# Fitting a minibinder to an aromatic surface on a prenyltransferase alpha subunit

How do you cover exposed aromatic rings while also satisfying the polar groups on and around them? That is the problem at this site on the Entamoeba protein farnesyltransferase/geranylgeranyltransferase type-1 subunit alpha, where mostly helical segments present tyrosine, tryptophan and phenylalanine among charged and polar side chains. All structures and binding effects here are model predictions, so experiments might show something different.

Target sequence: MEEDEEITFDSTKYSDIEPIYCTTPPVCSINYSKIFKEVMGYYRALMAKGELSERALEITGKVIEMNSADYSAWYYRRRILKKMEGTFDVNKEYEFIEDLGDSVCKNYQVWGHRQYLVGLTGNYLKELDFTDKMLEDDNKNYHCWSHRVWVCNKFNCWVGELAYTQKMIEKDIRNNSAWSHRFYTLKSLNLLNDLNQLKGEFNVIEKSLHQSSNNESVWTYLTGLYENSQNIEFKRECESFVERMITERQFCVYAKMAYVNIFKSSPKCVELVLELRDRLDLAHQSYWDWYLTKITNH

Starting binder, 78 residues: KTVEEAVVEFAKPNKSRLEGQENPRDFLLELIEYLRYNFGLSAEVKAFFSEFGLSDDMSDEEVDAAFEKLRNRLRGRV

This is the structural model for those sequences.
């Protein structure tokens, strides 16, 4: 809870409204039960009336400050703001969500509301900078990566994202979110079949896996490119590489899984699935047992 | 093990398919087969299928919704 002085309520603005004091679950037993009851009473009345006004906007803010997970309050607030588009202060609304504190990192409602505001301003550069700052603190924050993807899709601003993922991968080559974002960048730029780009990606992958073959994220990226590319030369390079790696790195589970994912059901795949099931990947025995039944006739 | 644990177990060897969005229908149908293989028609499996809208006969919209919901549920776990 923030400090008590942040939650105030002036009911004189609602003197024409009969509050509704029914059926709120008693899940909030806090020091502000009187203010909470009063705020919720007027909130329910305004919502039932369907009033889309500045005083209704203010009361949704109070409800959200007391319970930021309340979907109905966010929905009602956005209905009011949509009526007031062109007249409400977007910057104050950004301040409202930012003043909710660390809830930005964990609250789907806050991220959804931010998306609404970004749609109004069109300021995608602010959002790229915002997500970059958040990712400096927690480079695997999935809300942040998801928001960045949404921004890039919404505004088609993918052009700088290869360089961005390169920076993040250089900081942490095992950052799965950065590799996943790189895949989406290539897809969005229509580069998944571009031979020159694919050769560059293969060189990065090969260098990374020769340095450390146990990097699951890089094997996942390789397999993803293989599955989503129609370039035969690139696919054959991937196949040749994986064939070499299962020999050179006999105990690398990820290399053998990549082989199975690429070749699917060859006789070598049957051999590798048995090895994975019985010895190398015991945590996934049930999966490999099922997979074996799919690629053989039992 | 639970149905949720089995879903993670299926997704890990198939991580590139989950992240690449290549052919989401086949991914979901194989997941259904895998869960039936391990759990039959248990109440837990039926609840999971209902929650995600999973069936042998999904529309394109049902496939897209289920796949995206599954990706979000598995984020950080796969």
């Amino acid at each position: 809870m923030e400090e008590d002085e942040e939650i105030t309520f002036d009911s004189t603005k609602y003197s024409d409204i009969e509050p509704i004091y029914c059926t709120t679950p008693p899940v909030c037993s806090i020091n502000y039960s009187k203010i909470f009851k009063e705020v919720m009473g007027y909130y329910r009345a305004l919502m039932a009336k369907g009033e889309l006004s500045e005083r209704a906007l203010e009361i949704t803010g109070k409800v959200i400050e007391m319970n930021s997970a309340d979907y109905s309050a966010w929905y009602y607030r956005r209905r009011i703001l949509k009526k007031m588009e062109g007249t409400f202060d977007v910057n104050k609304e950004y301040e409202f969500i930012e003043d909710l504190g660390d809830s930005v990192c964990k609250n789907y409602q806050v991220w959804g509301h931010r998306q609404y505001l970004v749609g109004l301003t069109g300021n995608y550069l602010k959002e790229l900078d915002f997500t970059d700052k958040m990712l400096e603190d927690d480079n695997k924050n999935y809300h942040c990566w998801s928001h960045r993807v949404w921004v890039c899709n919404k505004f088609n601003c993918w052009v700088g994202e290869l360089a961005y993922t390169q920076k993040m991968i250089e900081k942490d080559i095992r950052n799965n979110s950065a590799w996943s974002h790189r895949f989406y960048t290539l897809k969005s730029l229509n580069l998944l079949n571009d031979l020159n780009q694919l050769k560059g990606e293969f060189n990065v992958i090969e260098k990374s896996l020769h340095q450390s073959s146990n990097n699951e994220s890089v094997w996942t990226y390789l397999t993803g490119l293989y599955e989503n590319s129609q370039n035969i030369e690139f696919k054959r390079e991937c196949e040749s590489f994986v064939e070499r790696m299962i020999t050179e790195r006999q105990f690398c589970v990820y290399a053998k899984m990549a082989y199975v994912n690429i070749f699917k059901s060859s006789p070598k795949c049957v051999e590798l699935v048995l090895e994975l099931r019985d010895r190398l990947d015991l945590a996934h025995q049930s999966y490999w047992d099922w997979y074996l039944t799919k690629i053989t006739n039992h | 093990k639970t149905v949720e644990e089995a879903v993670v177990e299926f997704a890990k060897p198939n991580k590139s398919r989950l992240e690449g969005q290549e052919n989401p229908r086949d991914f979901l149908l194989e997941l259904i087969e895998y869960l039936r293989y391990n759990f039959g028609l248990s109440a837990e499996v039926k609840a999971f299928f209902s929650e995600f809208g999973l069936s042998d006969d999904m529309s394109d919209e049902e496939v897209d919704a289920a796949f995206e919901k599954l990706r979000n549920r598995l984020r950080g776990r796969v």

In the starting model, binder residues F10, P13, E30, Y34 and Y37 gather around the target's Y287 and W290. The binder's second helix lies along target N176, Y184 and T220. Each candidate is built from the running best, initially this starting design, and compared with it.

## Candidate 1: N14D and K15T

Binder N14, in the loop before helix 2, hydrogen-bonds to target Y287. Its neighbor K15 begins that helix, bonding to target N176 and resting on T220.

The pair is predicted to be severely harmful, and the binder has no reliable placement. Adding a carboxylate while removing a lysine may be costly near target E216, but the two effects cannot be separated.

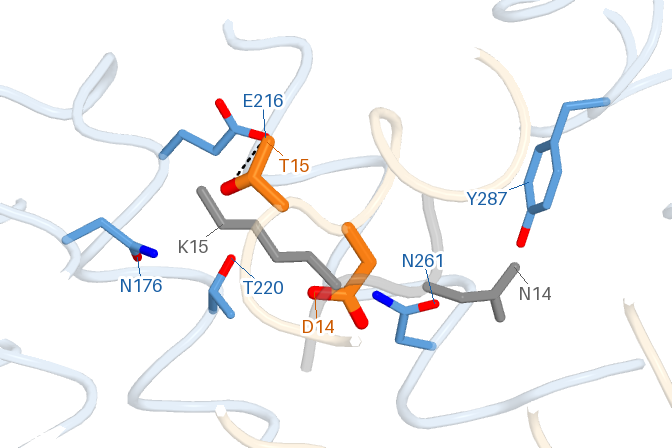
N14D and K15T with target N176, E216, T220, N261 and Y287, showing old side chains in gray, new ones in orange and target residues in blue. Throughout, dashed lines are the polar contacts of just the one model drawn; the discussion ignores those that don't recur across predictions.

## Candidate 2: Q21E

Q21, in the binder loop after helix 2, only grazes target Y184 and K187. Replacing it with glutamate is predicted to be harmful.

E21 forms a salt bridge with K187, and binder E30 gains contact with target K294, while binder Y34 loses its hydrogen bond to the target's Y287 backbone. An exposed ion pair may not repay the cost of stripping water from its charges.

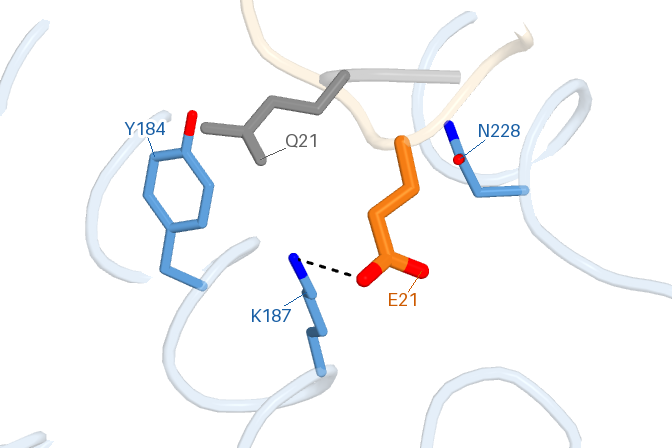
Q21E beside target Y184, K187 and N228.

## Candidate 3: R17K and Q21L

Binder R17 in helix 2 brushes target E227, and loop residue Q21 has its faint contacts with target Y184 and K187. Together, the replacements are predicted to be harmful.

K17 has no lasting partner. L21 lies against target F183 and Y184, and its backbone bonds to N228. Binder E9 and G20 also gain contacts, but K15 loses target N176 and T220, and binder S16 loses its bond to E227. The new packing may come at the expense of how helix 2 sits.

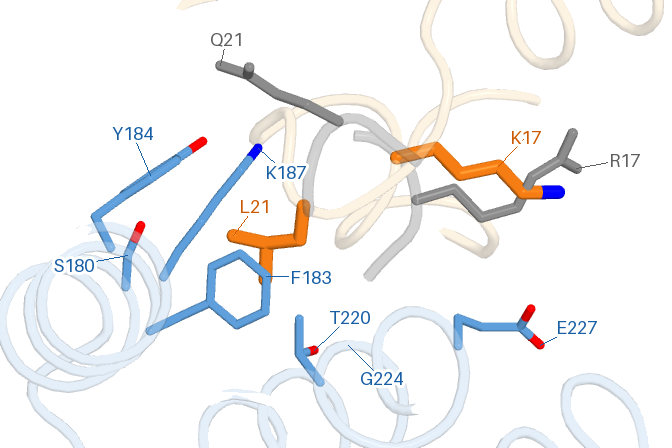
R17K and Q21L near target F183, Y184, K187 and E227.

## Candidate 4: F10H and Y34F

F10 in binder helix 1 and Y34 in helix 3 both press against target Y287 and W290. Y34 also touches S286 and hydrogen-bonds to the Y287 backbone.

This combination is predicted to be very harmful, leaving no trustworthy bound arrangement. Making one ring smaller and more polar while removing the other's hydroxyl plausibly weakens the same patch from two sides.

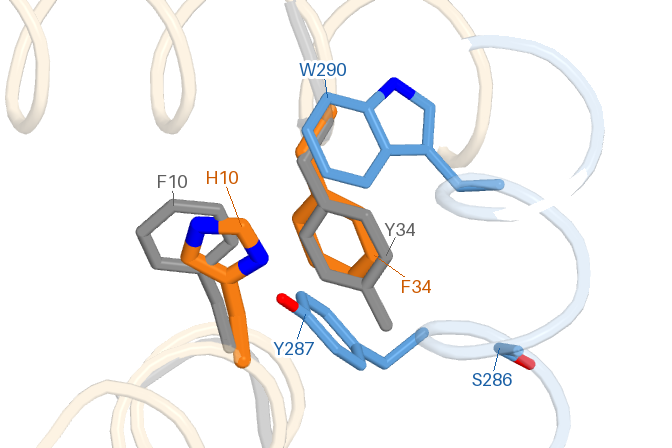
F10H and Y34F overlaid on the earlier design's pose, with target S286, Y287 and W290.

## Candidate 5: R75K

R75, in a loop near the binder's C terminus, rests on target Y142. Lysine here is predicted to be severely harmful.

The binder no longer settles into a convincing position, although its charge is unchanged. Arginine's flat guanidinium group can stack on a ring in a way that lysine's amine cannot, which may matter here. That contact alone hardly explains so large an effect.

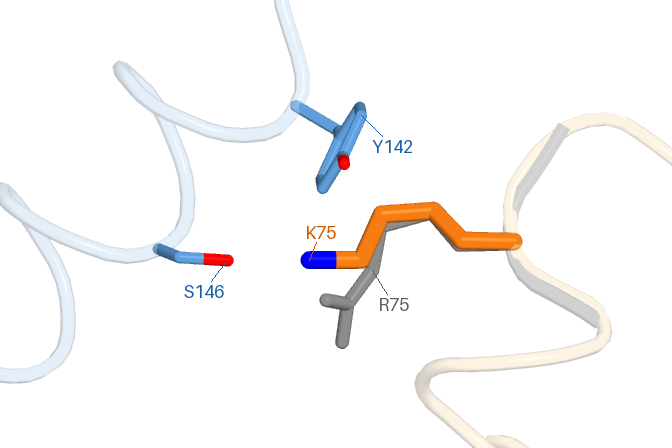
R75K superimposed on the earlier design's pose, beside target Y142 and S146.

## Candidate 6: N14W and E30L

Binder loop residue N14 bonds to target Y287, while E30 in helix 3 lies against target W290. Changing both is predicted to be highly harmful.

There is no dependable complex to inspect. Tryptophan might crowd the loop, or leucine might suit the surroundings of target K294 less well than glutamate does.

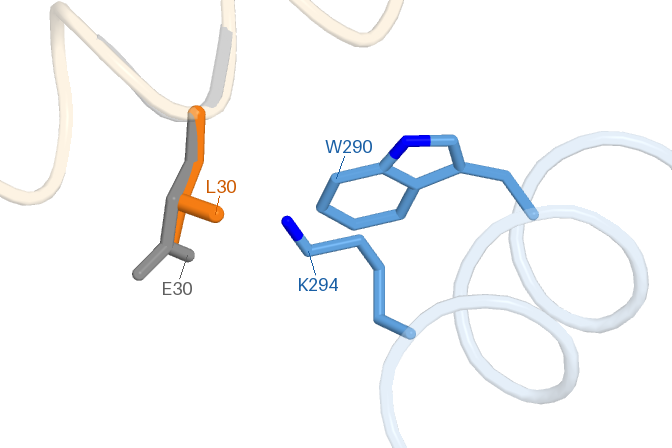
E30L laid onto the earlier design's pose, with target W290 and K294.

## Candidate 7: E9K and R75H

E9 in binder helix 1 contacts target H284, and R75 in the terminal loop contacts target Y142. The prediction is that these replacements are very harmful, with the binder's placement left uncertain.

Since R75K alone has a similar effect, losing the arginine could be enough to account for this. The charge reversal at position 9 cannot be judged separately.

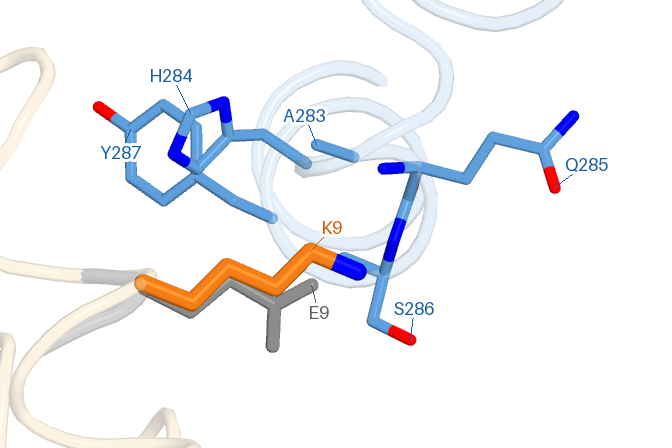
E9K overlaid on the earlier design's pose, alongside target A283 through Y287.

## Candidate 8: N14Q

This replacement adds a methylene to the binder loop amide that hydrogen-bonds to target Y287. It is predicted to be helpful, and N14Q is carried forward in the running best.

Q14 now packs against Y287 in place of the hydrogen bond. Binder K15, E19 and Y34 also lose bonds, to target N176, Y184 and Y287 respectively. The longer side chain may cover the ring better while staying polar, though the contacts explain the gain only partly.

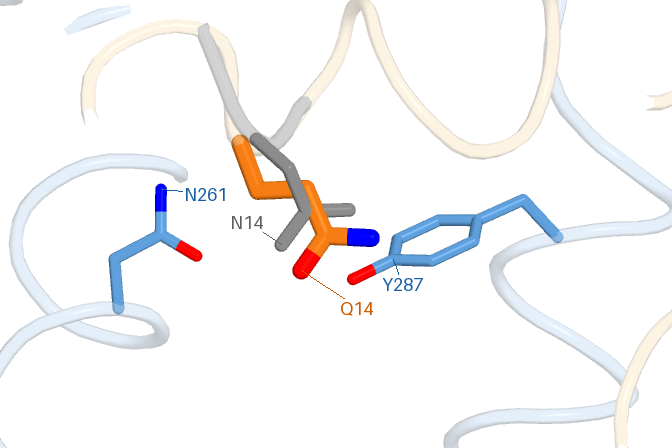
N14Q with target N261 and Y287.

## Candidate 9: Y37W

In the running best, Y37 on helix 3 hydrogen-bonds to target D289 and touches W290 and T293. Tryptophan is predicted to be harmless but no improvement, so tyrosine stays.

W37 leans on D289 and W290, while binder E19 and Y34 gain hydrogen bonds. These gains may offset the loss of the tyrosine's bond.

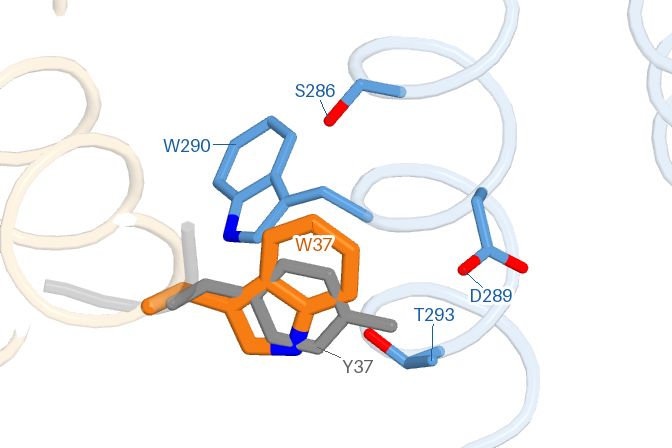
Y37W among target S286, D289, W290 and T293.

## Candidate 10: F10H

Binder F10 reaches from helix 1 to both target Y287 and W290. On its own, histidine is predicted to be harmful.

H10 keeps Y287 but loses W290, and binder Y37 slips off target T293, although E19 and Y34 in the binder regain hydrogen bonds. Spanning both rings seems to need the larger, less polar side chain. F10H probably contributes to candidate 4's result too, but the differing backgrounds leave Y34F's share unclear.

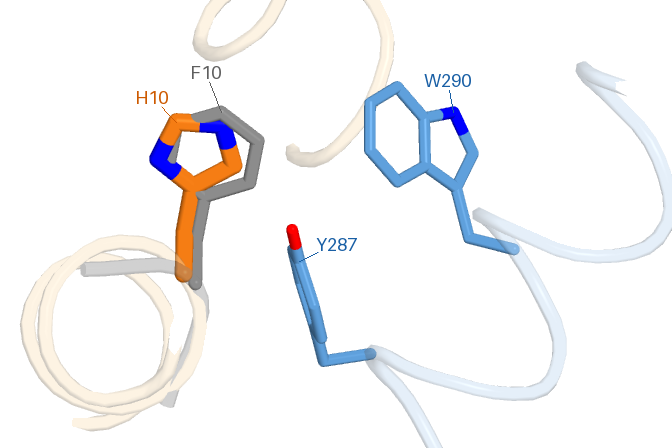
F10H next to target Y287 and W290.

## Candidate 11: E9P

E9 in binder helix 1 currently touches target H284 and S286 and bonds to the S286 backbone. Proline is predicted to be harmless, with no real gain, and is not kept.

P9 still meets H284. Binder K1 loses its bond to S286, but Y34 gains one, and binder K12 forms a salt bridge with target E216. Proline usually strains a helix, so the rearranged contacts may be compensating.

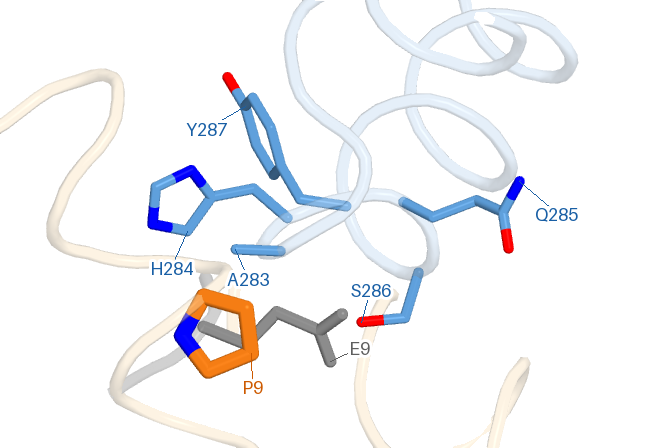
E9P alongside target A283 through Y287.

## Candidate 12: G20F and E33D

G20 in binder helix 2 has only glancing contact with target F183, Y184, K187 and N228. E33 in helix 3 rests on target W290. The pair is predicted to be helpful, and both join N14Q in the running best.

F20 nestles among target S180, F183, Y184, T220 and G224, apparently filling space that glycine leaves empty. D33 hydrogen-bonds to W290 and forms a salt bridge with K294. Target Y184 gains a bond to the binder's E19 backbone and loses one to binder R71. Both the buried ring and the new polar contacts are plausible contributors, and neither is tested alone.

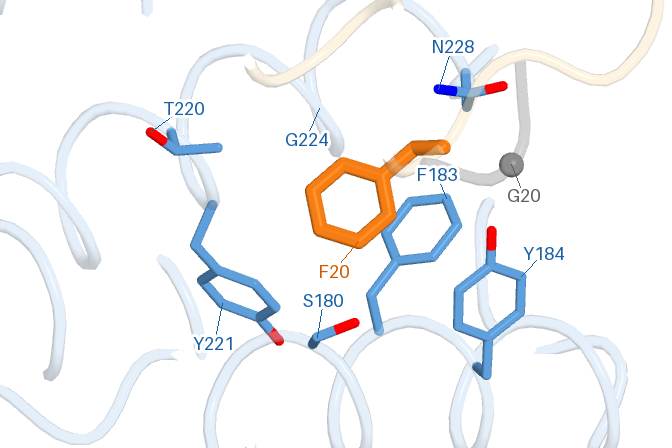
G20F with target S180, F183, Y184, T220 and G224.

## Candidate 13: K1T and Q14W

K1 at the binder's N terminus hydrogen-bonds to target S286, and loop residue Q14 lies on target Y287. Replacing them is predicted to be strongly harmful.

T1 makes no stable contact. W14 both packs against and bonds to Y287, and binder E9 gains contacts there too. However, binder K12 and P13 leave target H284, with P13 now touching M257, and binder Y37 loses its bond to target D289. The indole may displace the loop, which would also fit candidate 6, though each case includes a second replacement.

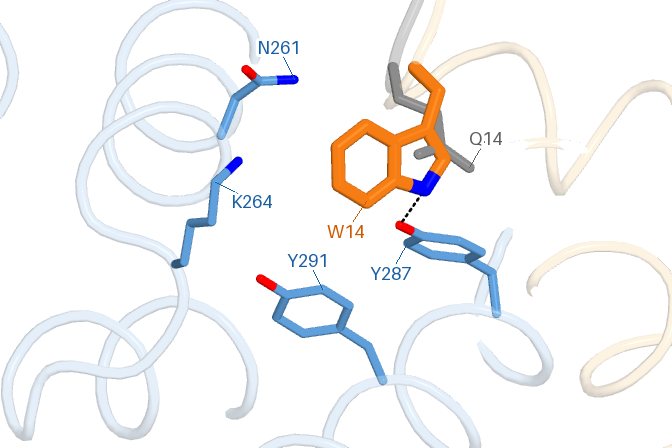
Q14W near target N261, K264, Y287 and Y291.

## Candidate 14: Y37R

Y37 in binder helix 3 still bonds to target D289 and contacts W290 and T293. Arginine is predicted to be harmless, and the running best remains as it is.

R37 only skims W290 and T293. Taken with Y37W, this suggests that the tyrosine's hydrogen bond contributes little.

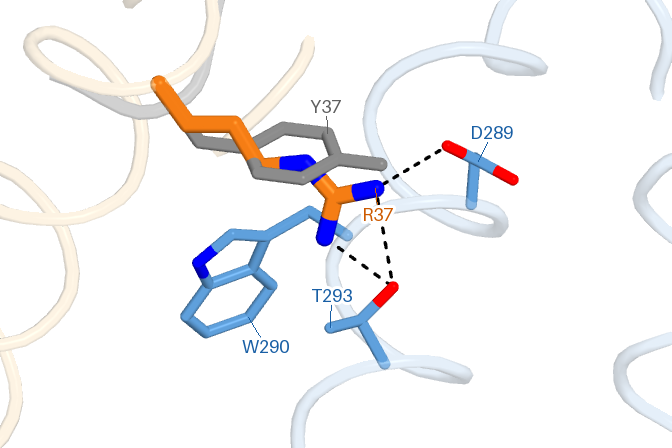
Y37R with target D289, W290 and T293.

## Candidate 15: K15E and E22R

K15 in binder helix 2 lies against target T220, while loop residue E22 now has no consistent partner. These charge reversals are predicted to be harmful.

E15 retains T220, and R22 reaches target N228. However, E15 also sits close to the target's negatively charged E216. Repulsion is a likely cause, although E22R may play a part.

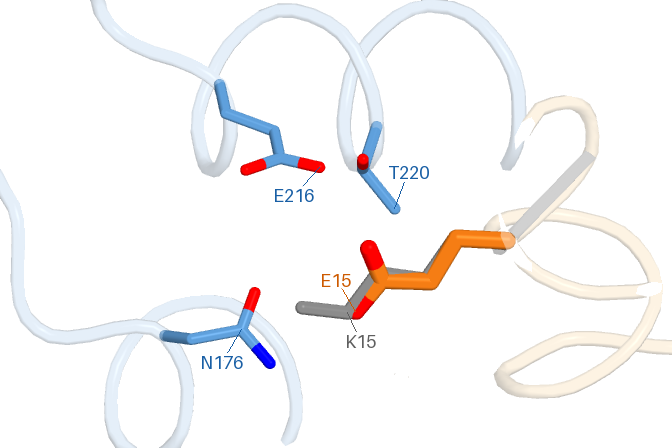
K15E beside target N176, E216 and T220.

## The resulting design

The overall best is candidate 12, carrying N14Q, G20F and E33D. It is predicted to be far better than the starting design, with a confidently modelled interface.

Final sequence: KTVEEAVVEFAKPQKSRLEFQENPRDFLLELIDYLRYNFGLSAEVKAFFSEFGLSDDMSDEEVDAAFEKLRNRLRGRV

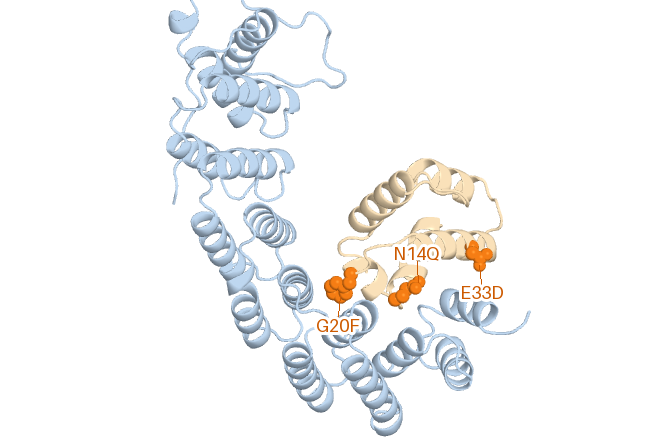
The final complex, with the target in pale blue, the binder in pale orange and side chains that differ from the start as orange spheres.

## What this target wants from a binder

The predictions favor covering target Y287 and W290 with binder F10, P13 and Y34, plus a medium-sized neutral side chain, glutamine, at position 14. They also favor the combination of phenylalanine at 20, between target F183, Y184 and T220, and aspartate at 33, beside target W290 and K294. Arginine is preferred at binder position 75, against target Y142. Position 37 accepts tyrosine, tryptophan or arginine, and position 9 tolerates proline.

The single replacements argue against histidine at 10, glutamate at 21 and lysine at 75. Less directly, the paired ones discourage aspartate or tryptophan at 14 and giving up lysine at 15, near target E216. An added salt bridge or hydrogen bond does not by itself improve predicted binding, so check what the rest of the interface gives up to make it.